Designing a nanobody against a bacterial DUF1232 domain-containing protein

Target, a bacterial DUF1232 domain-containing protein: MLMRISFDLSDNDLRHFNLIMREARSAAKKSAPEQIISATRDLLAKLENTKVPAFVEQRLELLQMMVAMVTDDEFKLPAPEVKRALHGLAYFVEPDDLIPDHIPGLGFLDDAIMIELVARDLQHELDAYRDFCQFRETRRTLGENDGREGWLDSRRRQLLERMRRRRKKKQRS

Starting nanobody, numbered sequentially along the chain: DVQLQASGGGSVQAGGSLRLSCVASQNIYRFLSVGWYRQVPGSQRERVALIVIDEPTTAGSVEGRFTISRDNAKNSIYLQMNNLKPEDSAVYYCRALDKSEYWGQGTQVTVSS

Predicted structure:
Amino acid sequence: MLMRISFDLSDNDLRHFNLIMREARSAAKKSAPEQIISATRDLLAKLENTKVPAFVEQRLELLQMMVAMVTDDEFKLPAPEVKRALHGLAYFVEPDDLIPDHIPGLGFLDDAIMIELVARDLQHELDAYRDFCQFRETRRTLGENDGREGWLDSRRRQLLERMRRRRKKKQRS
Amino acid sequence: DVQLQASGGGSVQAGGSLRLSCVASQNIYRFLSVGWYRQVPGSQRERVALIVIDEPTTAGSVEGRFTISRDNAKNSIYLQMNNLKPEDSAVYYCRALDKSEYWGQGTQVTVSS
């Protein structure tokens, strides 16, 4: 039997998590990008060896994608978007327990919520990266290696422009 | 709707090899992750290997023996299993994840001593 867990976040819950995000951004000013990425990878490695509920596992896969996006030398995420991503990931440098440990099986719920909120904030960046990876792998599978830097860079620029356009449109609404 | 069809299981002697295949009805690169899980009767499914975007990971119990790969042209995910042990006997399921989680029907792997 599968159990589905759903949460609605109240305005108070959102203010609470937004405060935690603000504190994480402050901490990120004190940490090098390398330290933030390393801490995030350490969390992923720790939880890889831990039995966690499926909803946590799925969020860890999102977190892994965020790290891949920031460190991908062919995608070359621009500095403003890297900064946004690192501010979101900074939570994992100094994590806090937001959910009391007296509820068995929920010890990682706050991490799952934070990952989801960061992913929502970075949705357009993640969408662009996902499409870039799909394009890159498709061309590699077809054996298209000639002019690789050129057509990767061309597609990269198209996707980043789309990303910024979509982010700008969302802000206006 | 996404359909996943797993195949390639069978019986093999310890130390042997098998290659599992999973064919998707849609382009597998649309998914956040694709991978393989296994289940022994009476136990929960456990992760064996995943590709999240372009980064493969394997469970520690199979590290160095199992390799996950994919072929975009064939919409297929593979699990190469080498140096098989009786402890690897299980039903192996492929999985794909985007906003929803999709599972294949499973393929039995049996490793005899």

All structures and binding outcomes here are computed predictions, and none comes from an assay.

Problem: What happens with proline in place of the binder's Arg30 in CDR1 and glutamate in place of Arg95 in CDR3?

Solution: Predicted affinity is lower, so the start remains the working design. Arg30 only grazes target Arg130 and Gln134, but Arg95 forms a salt bridge with target Glu61. The variant cannot be placed reliably. Glutamate may repel Glu61 and proline may distort the loop, though the trial cannot separate these effects.

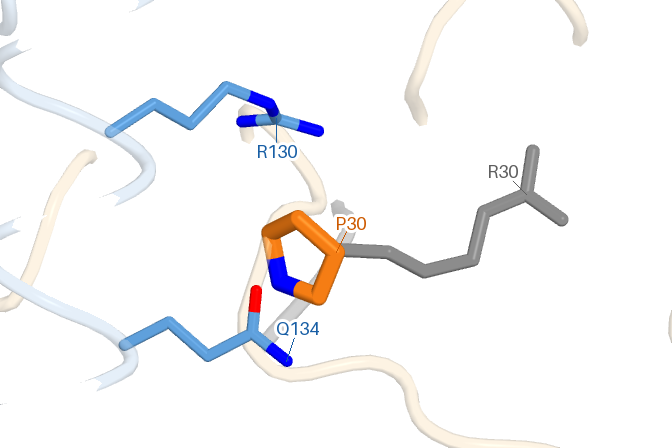
Proline in place of Arg30, overlaid on the earlier pose near target Arg130 and Gln134, with the old side chain gray, the new one orange and target residues blue. Only one of the repeated predictions is pictured each time, with dashes for its possible hydrogen bonds; the text counts only contacts that most of the models share.

Problem: How does the binder fare with arginine in place of Tyr29 in CDR1?

Solution: This is predicted to destabilize the complex and is not kept. Tyr29 rests against target Gln134 and Glu137, whereas the variant's position is uncertain. Arginine could in principle pair with Glu137, but in this version of the loop the ring seems more useful.

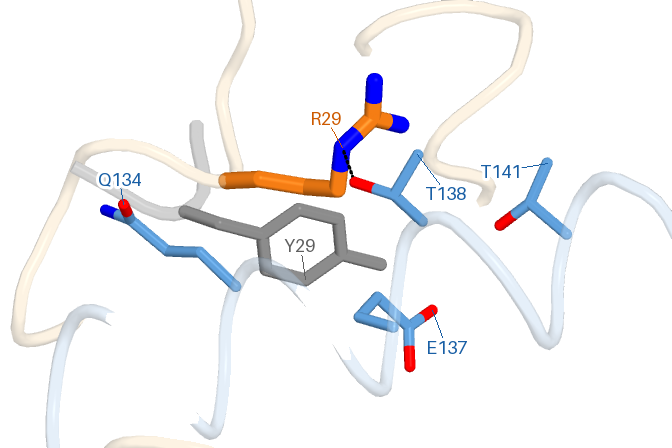
Arginine in place of Tyr29, with target Gln134, Glu137, Thr138 and Thr141.

Problem: What comes of tyrosine in place of the binder's Leu50 in CDR2?

Solution: Predicted affinity is much higher, and this becomes the working design. Leu50 lies against target Glu61, while tyrosine reaches target Glu48 and Gln64, touching and hydrogen bonding to both. A ring with a hydroxyl probably suits this polar patch better than a purely hydrophobic side chain. Binder Arg47 trades a hydrogen bond to the Glu48 backbone for a salt bridge with Glu61, and binder Val52 gains contact with target Met65.

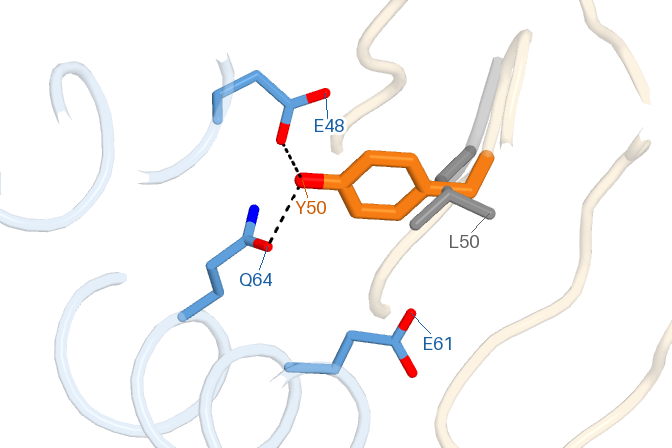
Tyrosine in place of Leu50, with target Glu48, Glu61 and Gln64.

Problem: What if the binder has histidine in place of Ser33, tryptophan in place of Tyr50, glutamate in place of Val52 and tyrosine in place of Arg95?

Solution: The set is predicted to destabilize the complex greatly and is dropped. Ser33 hydrogen bonds to target Glu61, Val52 leans on it and Arg95 pairs with its charge. No dependable pose emerges for the variant. Crowding Glu61 while swapping a nearby positive charge for a negative one may be responsible, as may losing the Tyr50 hydroxyl.

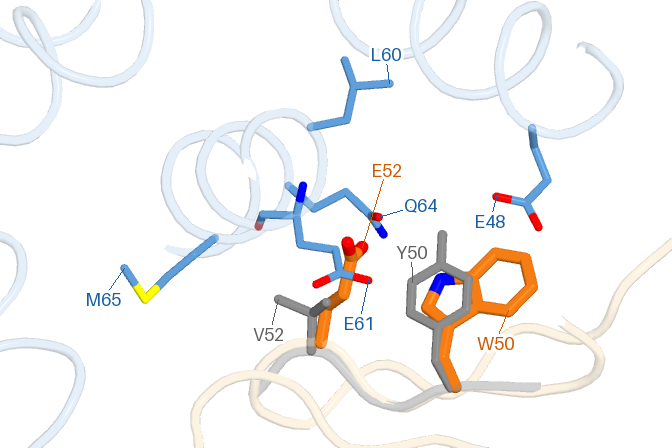
Glutamate in place of Val52 and tryptophan in place of Tyr50, overlaid on the earlier pose near target Glu48, Glu61, Gln64 and Met65.

Problem: What is the effect of serine in place of the binder's Arg30 and glutamate in place of Asp54 in CDR2?

Solution: The pair is predicted to stabilize the complex, and both enter the working design. Where Arg30 only brushes the target, Ser30 makes a backbone hydrogen bond to target Arg130, perhaps helped by the removal of a like charge. Glu54 keeps the salt bridge with target Arg136, although it lies near target Asp72 as well as Glu137. Binder Thr57 loosens from target Glu48. Neither substitution can be credited alone.

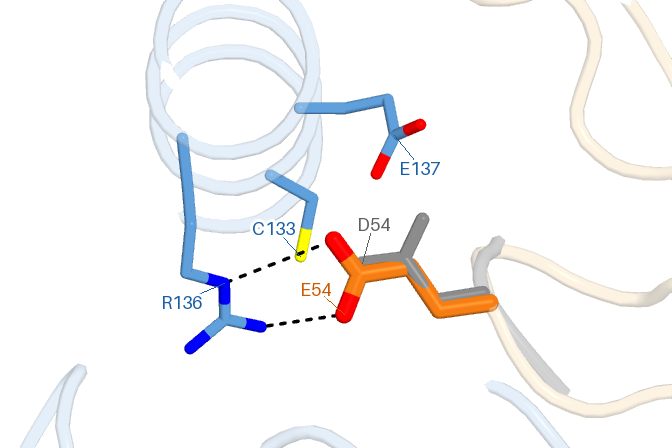
Glutamate in place of Asp54, with target Cys133, Arg136 and Glu137.

Problem: How does the binder respond to phenylalanine in place of Leu32 in CDR1, leucine in place of Tyr50, glycine in place of Ile53 and aspartate in place of Glu54?

Solution: Predicted affinity is much lower, and the working design stands. Phe32 covers target Glu61, Leu62 and Met65 as leucine does, and Asp54 still pairs with target Arg136. However, Leu50 gives up the hydrogen bonds to target Glu48 and Gln64, and glycine removes the side chain that nestles against target Met65 and Cys133. These losses are the likelier causes.

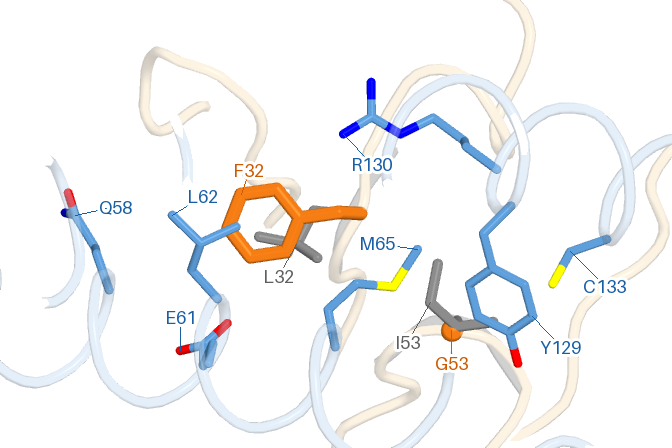
Phenylalanine in place of Leu32 and glycine in place of Ile53, with target Glu61, Leu62, Met65 and Cys133.

Problem: What follows from phenylalanine in place of the binder's Tyr29, methionine in place of Leu32, serine in place of Tyr50 and phenylalanine in place of Val52?

Solution: These are predicted to destabilize the complex severely and are set aside. Tyr29 by now hydrogen bonds to target Glu137, which the phenylalanine ring cannot do. Serine is probably too short to replace Tyr50, and Phe52 may crowd target Glu61, Gln64 and Met65. With the variant's placement unresolved, these remain guesses.

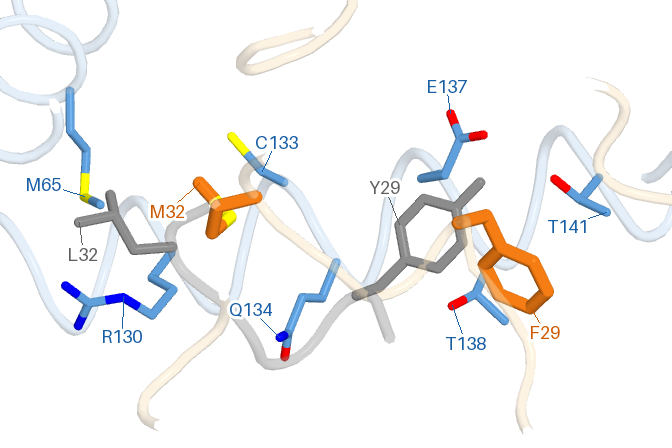
Methionine in place of Leu32 and phenylalanine in place of Tyr29, with target Met65, Gln134 and Glu137.

Problem: What does glutamate in place of the binder's Phe31 in CDR1 do?

Solution: Predicted affinity is far lower, so Phe31 stays. The ring only skims target Arg130, and glutamate finds no lasting partner despite its opposite charge. The contacts do not explain so large a change. Phe31 may instead support the shape of its own loop.

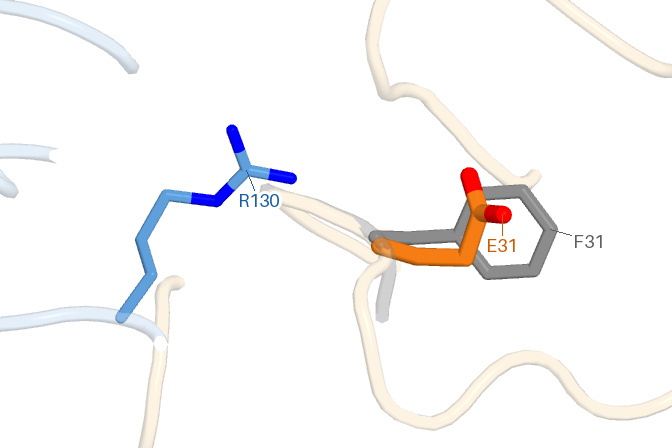
Glutamate in place of Phe31, with target Arg130.

Problem: What happens with asparagine in place of both the binder's Thr57 in CDR2 and Arg95?

Solution: The pair is predicted to destabilize the complex strongly and is not adopted. Thr57 has only slight contact with target Glu48 and Gln64, while Arg95 supplies a salt bridge to target Glu61 that neutral asparagine cannot. The variant has no reliable pose. The missing charge is a plausible cause, but Asn57 may contribute.

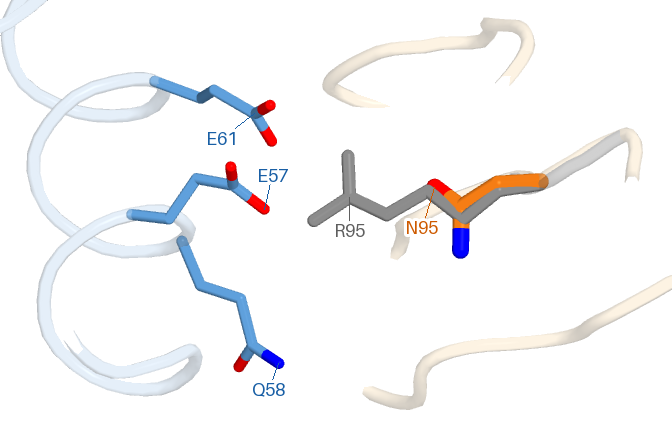
Asparagine in place of Arg95, overlaid on the earlier pose near target Glu57, Gln58 and Glu61.

Problem: How does the binder do with tryptophan in place of Tyr29 and serine in place of Phe31?

Solution: Predicted affinity is much lower, leaving the working design unchanged. Tyrosine's contacts with target Gln134 and Glu137 disappear, and neither new residue holds on to the target. Since replacing Phe31 alone is also costly, losing that ring may matter as much as enlarging residue 29.

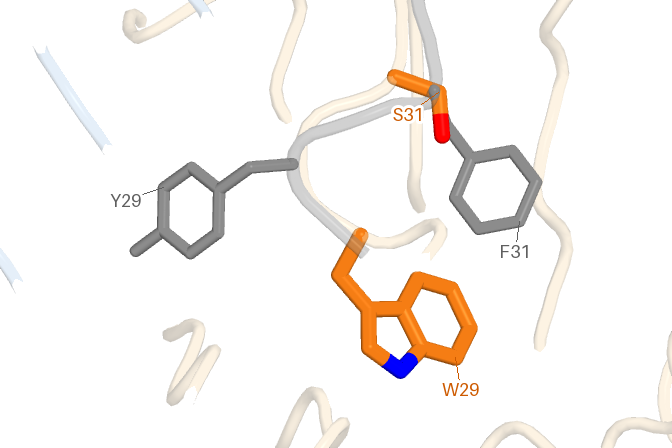
Tryptophan in place of Tyr29 and serine in place of Phe31, with the old binder overlaid on the new pose and no target residue near enough to draw.

Problem: What comes of proline in place of the binder's Thr57?

Solution: It is predicted to destabilize the complex greatly, so threonine remains. The light touch on target Glu48 and Gln64 goes, and binder Arg47 loses a salt bridge with Glu48. Proline restricts the backbone, so it may disturb how neighboring residues meet this patch.

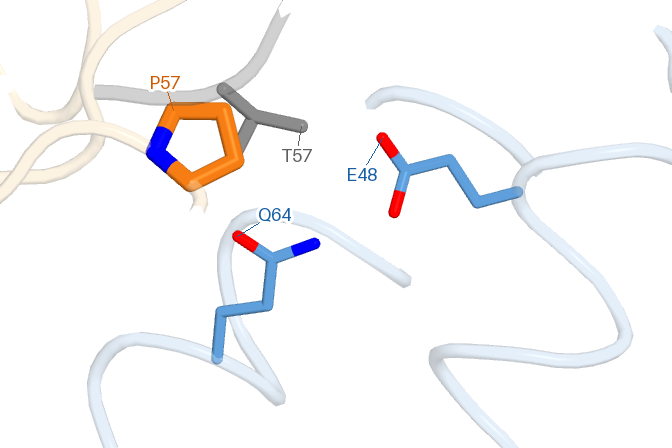
Proline in place of Thr57, with target Glu48 and Gln64.

Problem: What if the binder carries histidine in place of Leu32, leucine in place of Ser33, asparagine in place of Tyr50 and tyrosine in place of Leu97 in CDR3?

Solution: Predicted affinity is far lower, and none is kept. The model cannot settle on a placement. Polar histidine may suit target Leu62 and Met65 poorly, and asparagine lacks the reach of Tyr50. The other substitutions add bulk where Ser33 approaches target Glu61 and Leu97 meets target Gln58. Any of them could contribute.

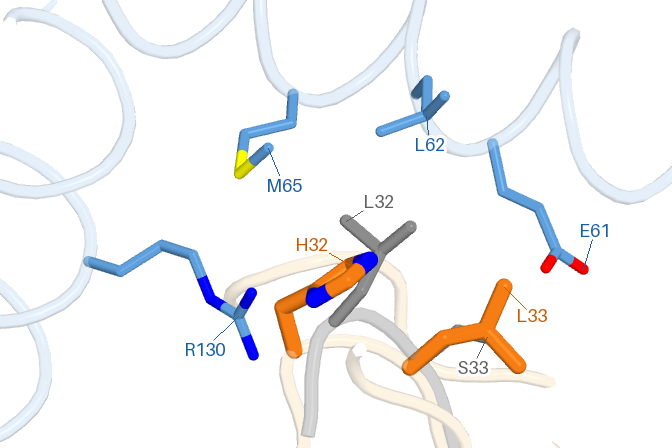
Histidine in place of Leu32 and leucine in place of Ser33, overlaid on the earlier pose near target Glu61, Leu62 and Met65.

Problem: What is the effect of isoleucine in place of the binder's Tyr29 and proline in place of Leu32?

Solution: They are predicted to destabilize the complex markedly and are discarded. Ile29 still touches target Gln134 and Glu137 but loses the hydrogen bond. Pro32 retains target Met65 while letting go of Glu61 and Leu62. Binder Tyr37 and Leu97 also lose their snug fit against target Glu57 and Gln58, suggesting a wider shift.

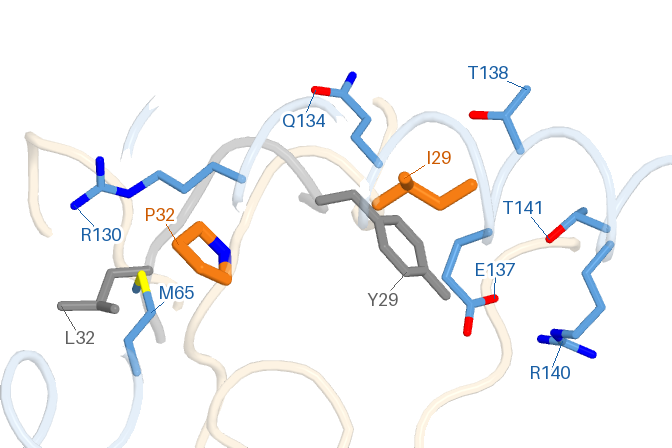
Isoleucine in place of Tyr29 and proline in place of Leu32, with target Met65, Gln134 and Glu137.

Problem: How does the binder fare with serine in place of Tyr29 and leucine in place of Tyr50?

Solution: Predicted affinity is lower, so both tyrosines stay. Ser29 hydrogen bonds to target Gln134 instead of Glu137. Leu50 falls back onto target Glu61, abandoning Glu48 and Gln64, while binder Arg47 loses its bridge to Glu61 and Val52 parts from target Met65. This undoes what Tyr50 brings and probably explains much of the decline.

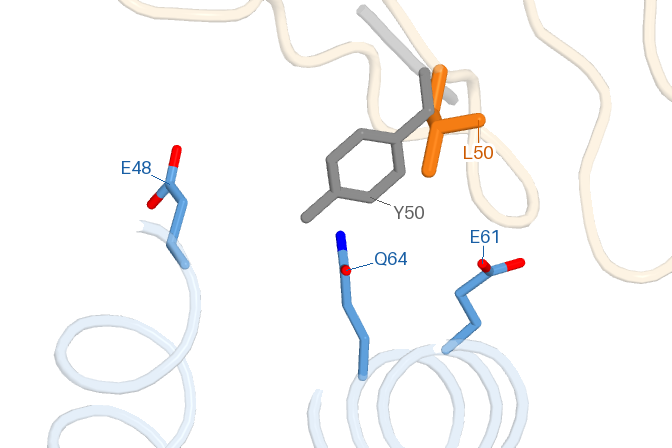
Leucine in place of Tyr50, with target Glu48, Glu61 and Gln64.

Problem: What follows from leucine in place of the binder's Tyr50 and asparagine in place of Glu54?

Solution: The pair is predicted to destabilize the complex and is not carried forward. Leu50 again forfeits the hydrogen bonds to target Glu48 and Gln64. Asn54 rests on target Glu137 without a like charge, but gives up the salt bridge with target Arg136. A new hydrogen bond from binder Asn72 to target Thr141 apparently cannot compensate.

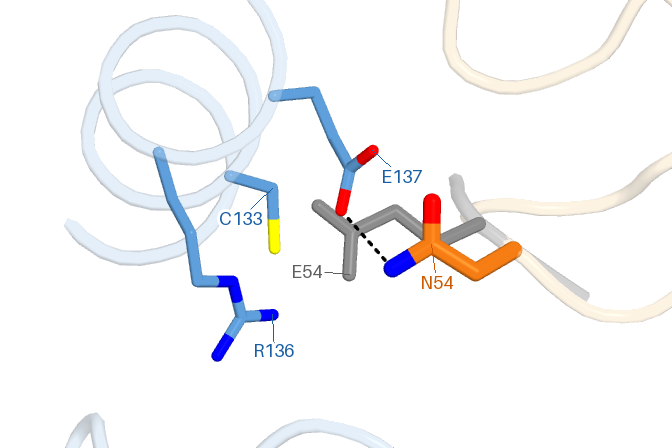
Asparagine in place of Glu54, with target Cys133, Arg136 and Glu137.

Problem: What happens with serine in place of the binder's Tyr29, methionine in place of Leu32, leucine in place of Tyr50 and glutamate in place of Lys99 in CDR3?

Solution: Predicted affinity is much lower, and the working design holds. Ser29 and Leu50 lose the tyrosines' hydrogen bonds. Met32 keeps leucine's partners, and residue 99 has no persistent target contact in either form. The contacts do little to explain why this fares worse than Ser29 and Leu50 alone, though extra negative charge may suit the target's acidic face poorly.

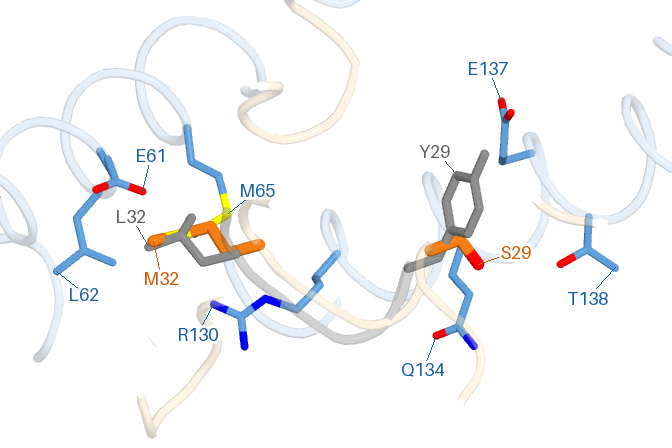
Methionine in place of Leu32 and serine in place of Tyr29, with target Glu61, Leu62, Met65, Gln134 and Glu137.

Problem: What comes of valine in place of the binder's Ile28, arginine in place of Tyr29, phenylalanine in place of Leu32 and asparagine in place of Glu55?

Solution: Predicted affinity is higher, and all of them join the working design. Phe32 sits on target Glu61, Leu62 and Met65, perhaps filling the space better than leucine. Asn55 removes a negative charge and grazes target Ala68, while Val28 stays off the target. Binder Tyr50 gains contact with Glu61, and Glu54 is no longer close to target Asp72. Arg29 merely brushes target Gln134, and its poor showing alone suggests that it depends on the surrounding changes. No single substitution earns the credit.

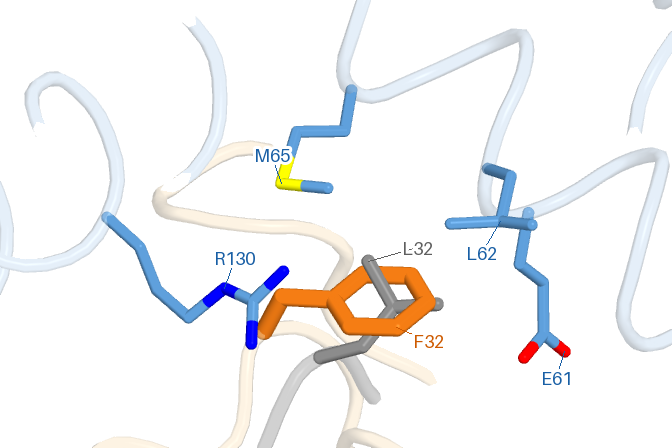
Phenylalanine in place of Leu32, with target Glu61, Leu62, Met65 and Arg130.

Problem: What if CDR2 has isoleucine in place of Tyr50, threonine in place of Val52, methionine in place of Ile53 and tyrosine in place of Asn55?

Solution: The set is predicted to destabilize the complex greatly and is dropped. No trustworthy pose is found. Isoleucine cannot reproduce tyrosine's hydrogen bonds, and threonine brings a polar group toward target Met65. Met53 may fit target Met65, Tyr129 and Cys133 less well, and Tyr55 adds bulk near target Ala68. Their separate effects are unknown.

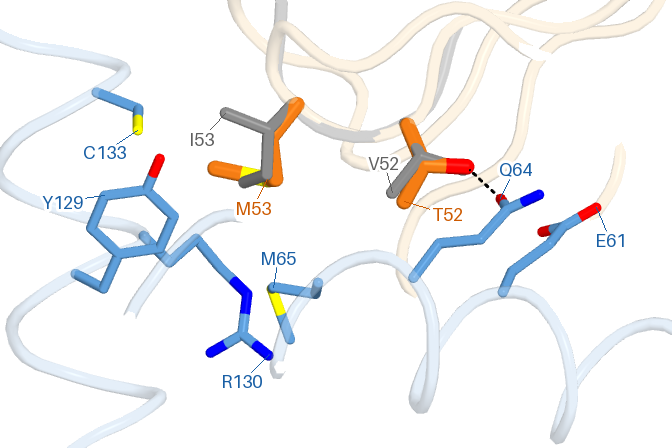
Methionine in place of Ile53 and threonine in place of Val52, with target Gln64, Met65, Tyr129 and Cys133.

The best design overall carries Val28, Arg29, Ser30, Phe32, Tyr50, Glu54 and Asn55. Its interface is modelled with confidence, and its predicted affinity is much higher than that of the start.

Final sequence: DVQLQASGGGSVQAGGSLRLSCVASQNVRSFFSVGWYRQVPGSQRERVAYIVIENPTTAGSVEGRFTISRDNAKNSIYLQMNNLKPEDSAVYYCRALDKSEYWGQGTQVTVSS

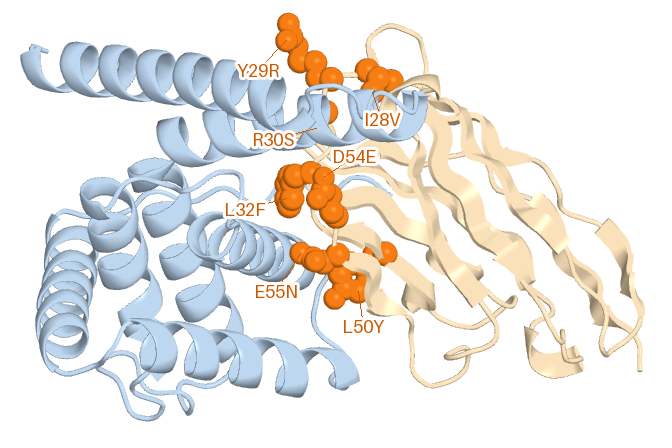
The final complex, with the target pale blue, the binder pale orange and side chains that differ from the start as orange spheres.

The predictions favor a binder that meets this helical face's glutamates with positive charges and hydrogen bond donors. The clearest preference is binder Tyr50, reaching target Glu48 and Gln64. Binder Arg47 pairs with target Glu48, Glu57 and Glu61, supported by Tyr37 at Glu57 and by Arg95 and small Ser33 at Glu61. Hydrophobic binder residues at 32, 52 and 53 surround target Met65, an acidic residue at 54 pairs with target Arg136, and Leu97 and Glu101 meet target Gln58.

The predictions disfavor replacing the binder's Phe31 or putting proline at 57, although neither position makes much contact. On the evidence of combined substitutions only, they also argue against removing Arg95, enlarging Ser33, stripping the side chain from 53 or putting proline or histidine at 32.